Client: My target is the Gcp-like domain-containing protein from Candidatus Gottesmanbacteria, possibly just one domain of it: MNCKLYFDSSDSFNIIVRLYKQDKLLVEKTKLQKFTSQALLPLINQVCQTAKIKITHISAVEFNTGPGSYTGLKVGAAIANTLGWFLKIPVNGKINIPIEPVYQ

My starting design is a 75-residue minibinder: MSKEDFEQALNFLEFLYEAYSDDDDDAIKKLIKMIDKNAENGSSSPLFKAIKMVIDKDSRKEVLKQIIDLIKLLL

Folding the sequences together gives this model.
Amino acid sequence: MNCKLYFDSSDSFNIIVRLYKQDKLLVEKTKLQKFTSQALLPLINQVCQTAKIKITHISAVEFNTGPGSYTGLKVGAAIANTLGWFLKIPVNGKINIPIEPVYQ
Amino acid sequence: MSKEDFEQALNFLEFLYEAYSDDDDDAIKKLIKMIDKNAENGSSSPLFKAIKMVIDKDSRKEVLKQIIDLIKLLL
Repeated sequence: MNCKLYFDSSDSFNIIVRLYKQDKLLVEKTKLQKFTSQALLPLINQVCQTAKIKITHISAVEFNTGPGSYTGLKVGAAIANTLGWFLKIPVNGKINIPIEPVYQ
Repeated sequence: MSKEDFEQALNFLEFLYEAYSDDDDDAIKKLIKMIDKNAENGSSSPLFKAIKMVIDKDSRKEVLKQIIDLIKLLL
């Protein structure tokens, strides 16, 4: 059904990942650590696992495009855009259009 | 995009990851040029455009690793 993945990796020390179903928050996980960019995909996997939802069943992706952390935003955009193209789903409301983050 | 297009992109990304790991600047330049060309031409262009946006100048091995892992997870 309607299953939306949201994440925010714009901050250098804090990652937020949320999974919504029917516009209701199912799972939220945050991670506070150095080098948060390395933790984004693992945290997304943990959120999907906790919600018992396969990542391939996500129907939309939204993510914070910045401004913020250069590396965090780069990883976030890469993951979001890859999901959008592979699953044929909107990313920040756009389909098949790469979303470029704002770094500063 | 087809699964075959993603598998081709995965092959390029794995070669690029290895080139970064070996500090092989010449291989890195050649692989980035191949990604640029694929981003301009062909049916896999949107994926290569996204890859280019992430690794086109100050790419880090960690970014490539997560993209590689994501594509493997999706395939």

How does it sit?

Consultant: Every structure and outcome here comes from computation, with no experiment behind it. Binder helices 3 and 4 cover a largely hydrophobic, helical face of the target. In helix 3, P46, L47 and A50 gather around target W85. In helix 4, L70 nestles among target L41, I79, T82 and L83, while Q66 hydrogen-bonds to the target backbone at S37 and L41. From helix 1, F6 reaches target W85 and F86. This design is our first reference.

Client: What does V63L/L74I do?

Consultant: It performs about the same in silico, so the reference stays. Binder position 63 touches target V75 with either side chain. Binder I74 keeps target F86 and exchanges L83 for L87, a plausibly even trade of hydrophobic neighbours.

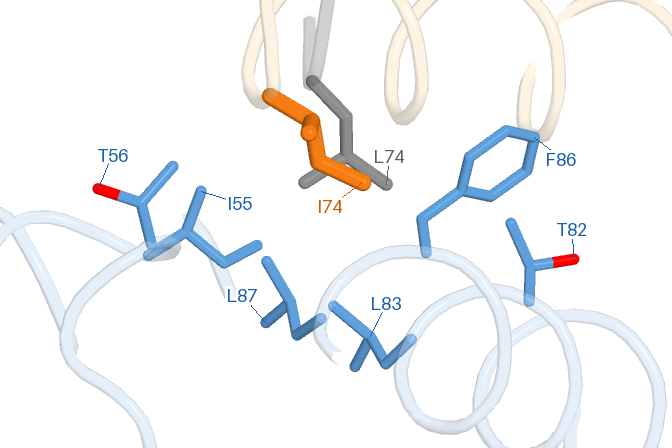
L74I beside target L83, F86 and L87, with the old side chain gray, the new one orange and target residues blue. Only one of the repeated predictions is pictured each time, with dashes for its possible hydrogen bonds; the discussion ignores those that don't recur across predictions.

Client: And Q66G/D69Y?

Consultant: It is predicted to bind much more weakly. No reliable pose emerges, so I cannot describe new contacts. Glycine removes binder Q66's hydrogen-bonding side chain and may destabilize helix 4, while tyrosine adds bulk where D69 only grazed target L41. Either could be responsible.

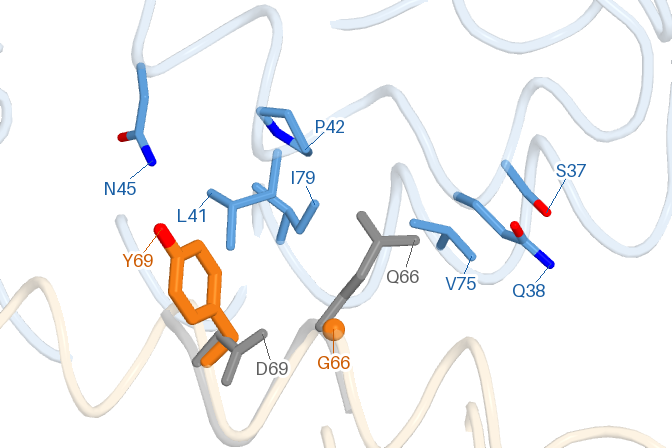
Q66G/D69Y laid onto the earlier design's pose, near target S37, Q38 and L41.

Client: How about Q66F/L73Y?

Consultant: This pair underperforms in silico, again without a trustworthy pose. Aromatic rings replace binder Q66, beside target S37, Q38 and L41, and binder L73, against target I55. They may be too bulky there.

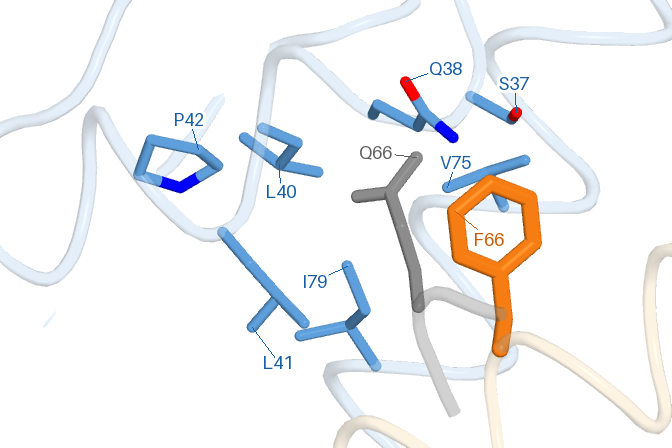
Q66F near target S37, Q38 and L41.

Client: What happens with E62K/L70M?

Consultant: Predicted binding is weaker, and the placement is uncertain. One substitution reverses the binder's charge beside target Q38. The other puts flexible methionine into the hydrophobic pocket that binder L70 filled. I cannot separate their effects.

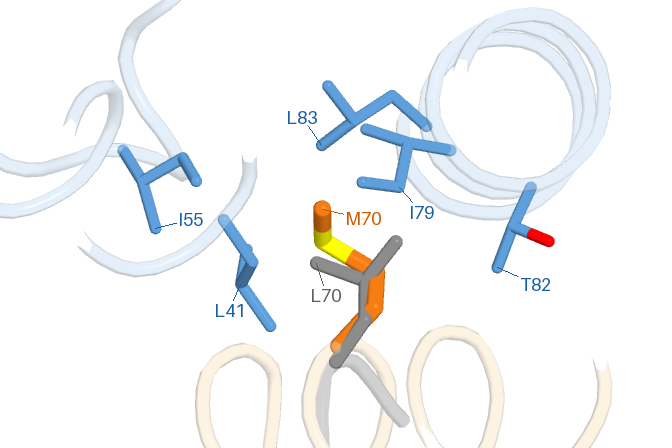
L70M among target L41, I79, T82 and L83.

Client: What about F6L/I55W?

Consultant: The computed result hardly changes. Binder L6 keeps target F86 but lets go of W85. Binder position 55, in a loop that only brushed target K74, finds no stable partner as tryptophan. The ring at position 6 looks dispensable.

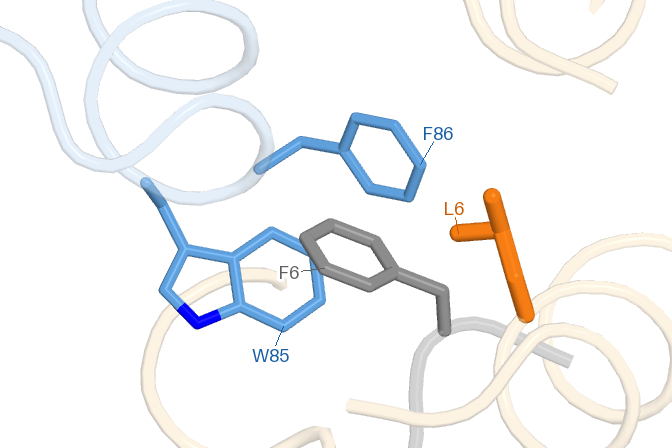
F6L beside target W85 and F86.

Client: And M1F/A50V?

Consultant: It ties with the reference in silico. Binder F1 reaches target W85, where methionine merely skimmed K88, and binder V50 adds target A78 to its W85 contact. The extra packing brings no evident gain, so the starting design remains the reference.

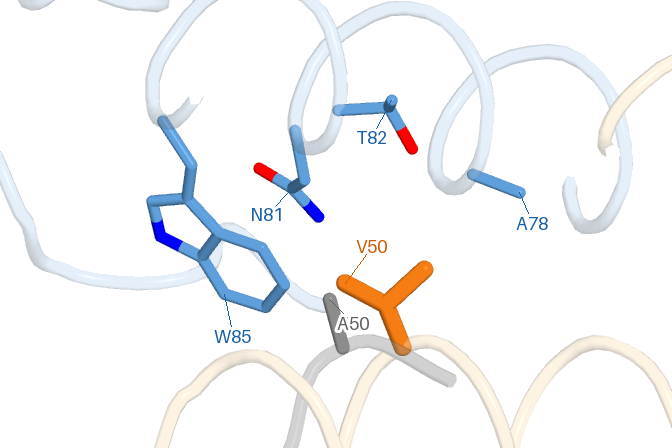
A50V near target A78 and W85.

Client: How does P46L/Q66A fare?

Consultant: It is predicted to bind much more tightly and becomes the reference. Binder P46 touched only target W85, whereas leucine also reaches N96 and P98 in a target loop. Binder A66 gives up glutamine's hydrogen bonds and rests on target I79. Binder L47 also gains target T82, and A50 gains N81. My inference is that longer reach at 46 and a small, helix-friendly residue at 66 seat the binder better, though they share the credit.

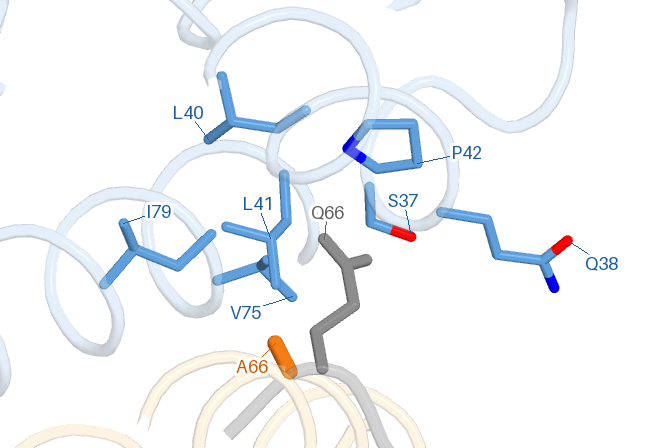
Q66A near target S37, L41 and I79.

Client: From that reference, what does L47W/I71N give?

Consultant: It underperforms badly in silico. Both original binder residues lay against target T82 and W85. W47 keeps those contacts and adds a hydrogen bond to T82, but polar N71 leaves W85 and scarcely reaches T82. Binder L46 also loses target P98. The new bond apparently cannot offset the disturbed hydrophobic packing.

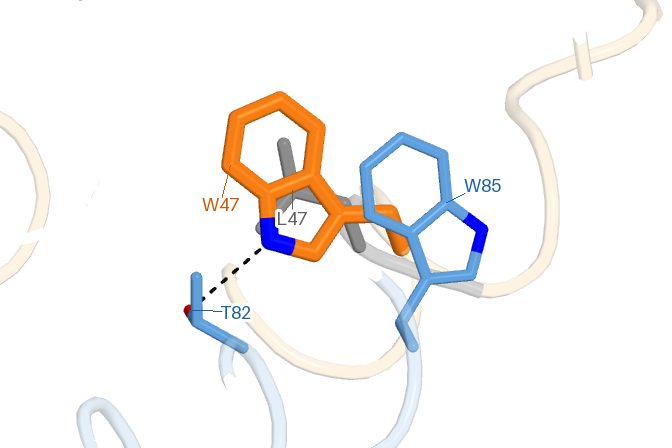
L47W against target T82 and W85.

Client: And A66Q/L74I?

Consultant: Predicted binding weakens sharply. Binder Q66 touches target S37 instead of I79, without recovering its hydrogen bonds. Binder I74 keeps target F86 but drops I55 and L83, and helix 3 loses contacts too. Since L74I was tolerated in an earlier pair, I suspect the returning glutamine.

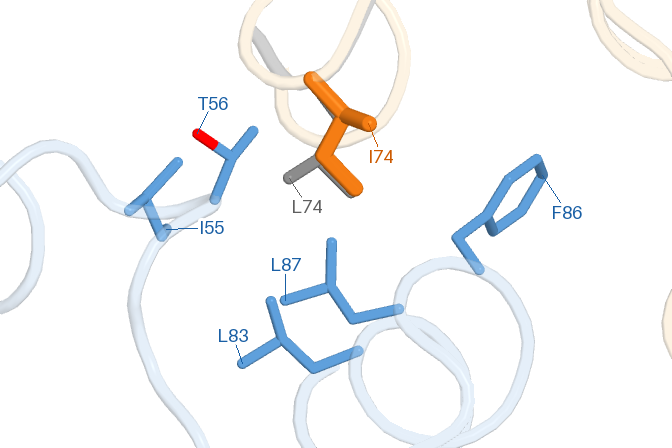
L74I near target I55, L83 and F86.

Client: What about S44G/L74V?

Consultant: This falls far below the reference in silico. Binder loop position 44 is at the fringe of target W85 either way. The shorter binder V74 retains target F86 and trades I55 and L83 for T56. Reduced packing or a floppier glycine loop could each contribute.

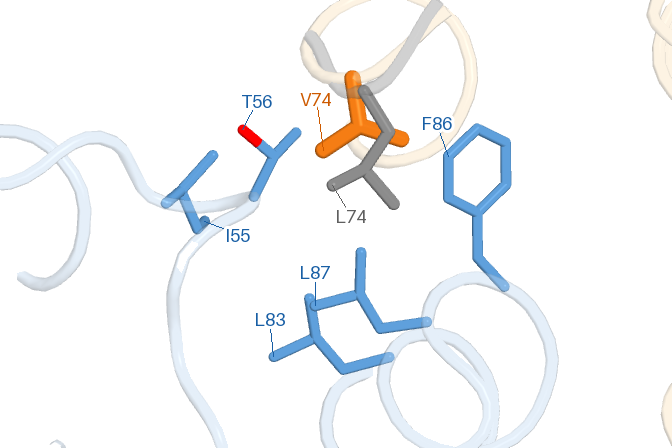
L74V near target I55, T56, L83 and F86.

Client: How does V54I/S59R do?

Consultant: It is expected to bind far more weakly. Binder position 54 moves from target K74 and P101 over to T82 and W85, suggesting a shifted pose, and binder L46 loses target N96 and P98. Binder S59 was only marginally near target T71 and K74, and arginine finds no lasting contact.

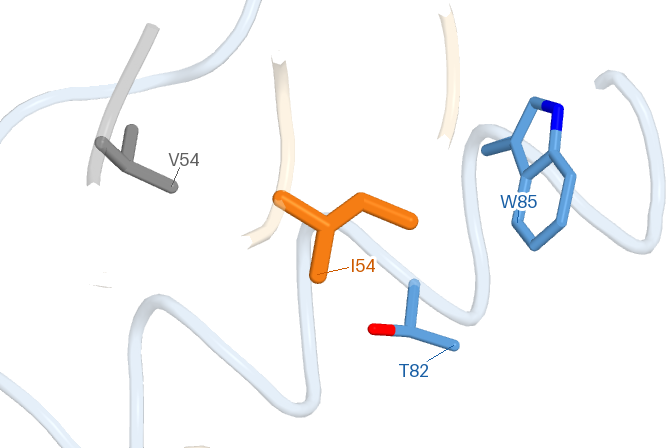
V54I near target T82 and W85, with the old binder laid onto the new pose.

Client: And K49Y/M53H?

Consultant: It underperforms by a wide margin in silico. Binder Y49 packs against target P98, which lysine hardly reached. Binder H53 hydrogen-bonds to target E100 and, through backbone, to K74, but gives up methionine's contact with P98. Binder L46, L47 and A50 each lose a contact, which may outweigh the new bonds.

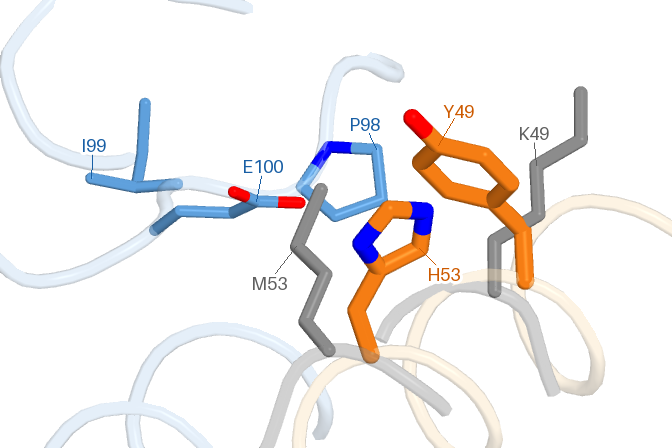
K49Y/M53H beside target P98, I99 and E100.

Client: What comes of F6L/A50R?

Consultant: Much weaker binding is predicted. Binder L6 again keeps only target F86. Binder A50 sat against target N81 and P98, whereas arginine lies on W85, and binder L46 loses the target loop. F6L was tolerated earlier, so arginine is probably too large for this spot.

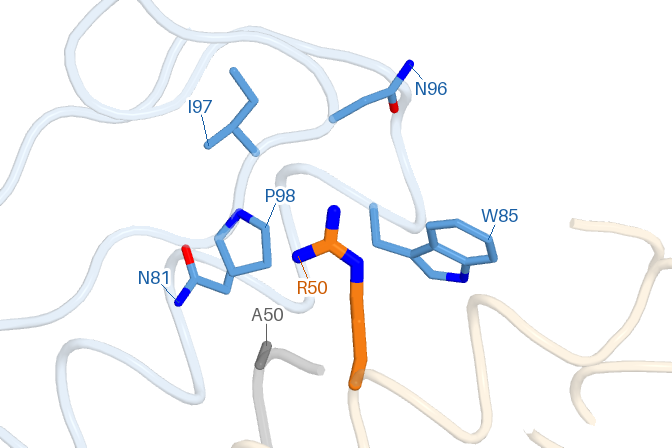
A50R near target N81, W85 and P98.

Client: What about V63Y/I67L?

Consultant: The reference outperforms it greatly in silico. Binder Y63 keeps valine's contact with target K74, adds V75 and hydrogen-bonds to T71, while binder position 67 moves from target A78 to T82. Meanwhile helix 3 loses contacts with target N81, T82 and P98. A gain on one helix seems to unseat the other.

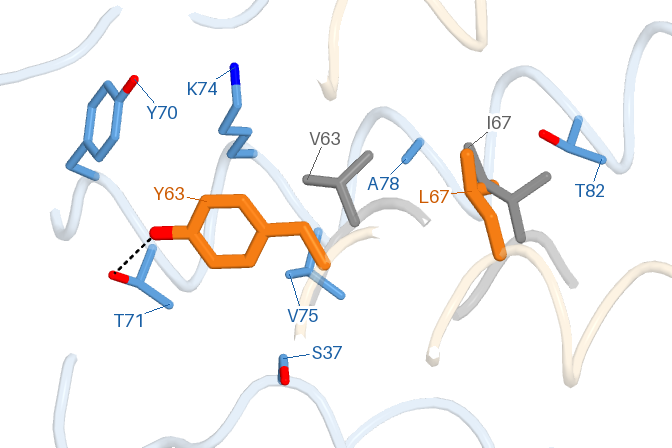
V63Y/I67L near target T71, K74, V75, A78 and T82.

Client: And F6M/L74V?

Consultant: Predicted binding is essentially unchanged, so the reference holds. Binder M6 keeps target F86 but not W85, and V74 again touches target T56 and F86. Binder M1 gains packing and a backbone hydrogen bond with target F86. So either S44G drove the earlier loss with L74V, or these new contacts compensate for valine here.

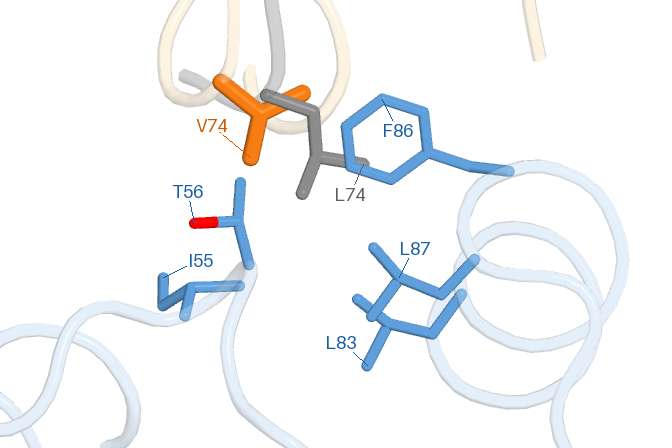
L74V beside target T56 and F86.

Client: How about V54I/L70M?

Consultant: It underperforms heavily in silico. Binder M70 keeps all of leucine's neighbours and adds target I55, but binder I54 loses target P101 and only grazes K74 and A78. That slack is a plausible cause, although both substitutions have appeared only in losing pairs.

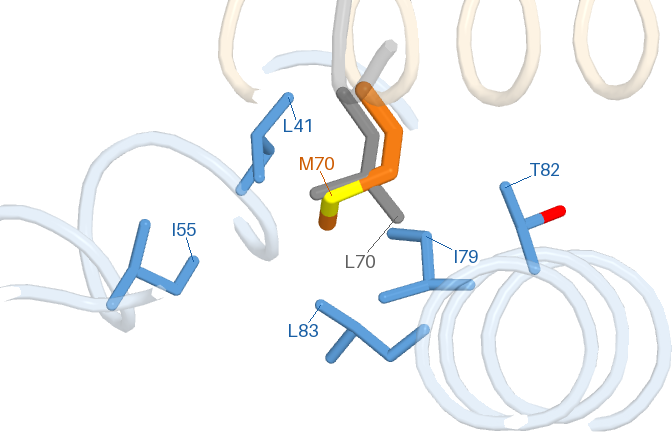
L70M among target L41, I55, I79, T82 and L83.

Client: What does S44N/V54L do?

Consultant: It outperforms the reference in silico and replaces it. Binder N44, like serine, only skirts target W85. Binder L54 keeps valine's contacts with target K74 and P101, adds A77 and A78, and makes a backbone hydrogen bond to K74. Leucine branches farther from the backbone than valine or isoleucine, which may suit this recess, though S44N could also contribute.

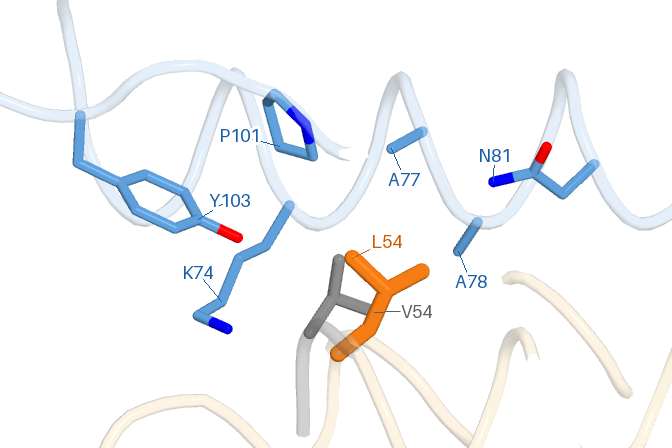
L54, from V54L, among target K74, A77, A78 and P101.

Client: Building on that, what about D56Q/I67Y?

Consultant: It is predicted to bind far more weakly, with no dependable pose. Binder D56 had a hydrogen bond to target Y70 and a salt bridge to K74, and neutral glutamine cannot form that bridge. Tyrosine may also crowd target A78, where binder I67 rested.

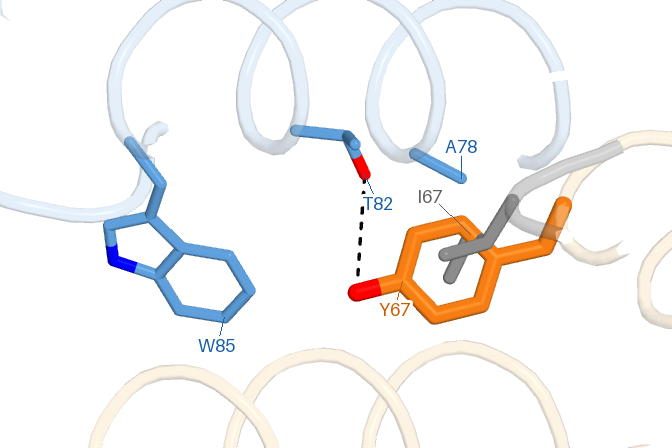
I67Y near target A78, T82 and W85.

Client: And F6A/A50S?

Consultant: Tighter binding is predicted, making this the reference. Binder A6 retains target F86 and releases W85. Binder S50 keeps alanine's packing against target N81 and adds a hydrogen bond to it. Binder M1, N44 and L47 gain contacts with target F86, W85 and T82 respectively. Serine plausibly supplies a polar partner with little bulk, while removing the ring may let neighbours settle closer.

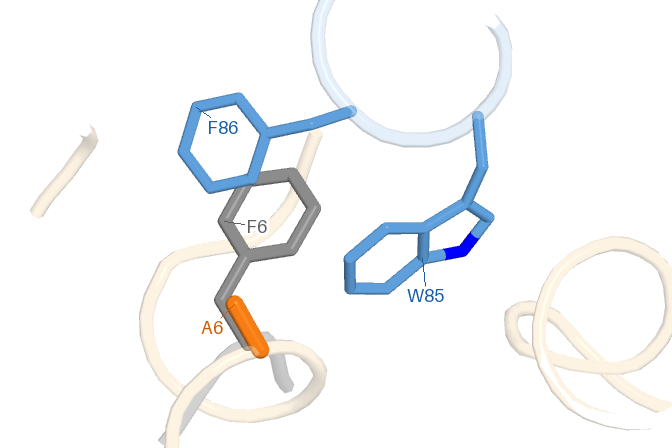
F6A beside target W85 and F86.

Client: Which design is best overall?

Consultant: The one from that round, carrying F6A/S44N/P46L/A50S/V54L/Q66A. It far outperforms the start in silico, and its interface is confidently predicted: MSKEDAEQALNFLEFLYEAYSDDDDDAIKKLIKMIDKNAENGSNSLLFKSIKMLIDKDSRKEVLKAIIDLIKLLL

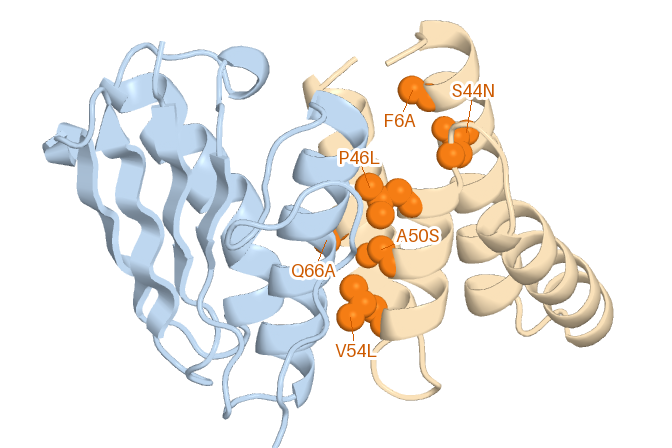
The final complex, with the target pale blue, the binder pale orange and side chains that differ from the start as orange spheres.

Client: So what does this target want from a binder?

Consultant: The predictions favor medium-sized aliphatic side chains across its helical face. Binder L46, L47 and I71 surround target W85, with L46 and M53 reaching the loop at target P98. Binder L54 fills the recess by target A77, A78 and P101, I67 rests on A78, and L70 and L74 cover the patch around target L83.

They favor small residues at binder positions 66 and 50: alanine against target I79, and serine bonding to target N81. An aspartate at binder 56 complements target Y70 and K74. Binder position 6 needs no aromatic ring.

They disfavor pairs that put glycine or bulk at binder 66, arginine at 50, isoleucine at 54, methionine at 70, or large aromatics at 47, 63 or 67, though paired substitutions leave individual blame uncertain. Added contacts and hydrogen bonds often fail to help when helix 3 loses its hold on target N81, T82 and P98.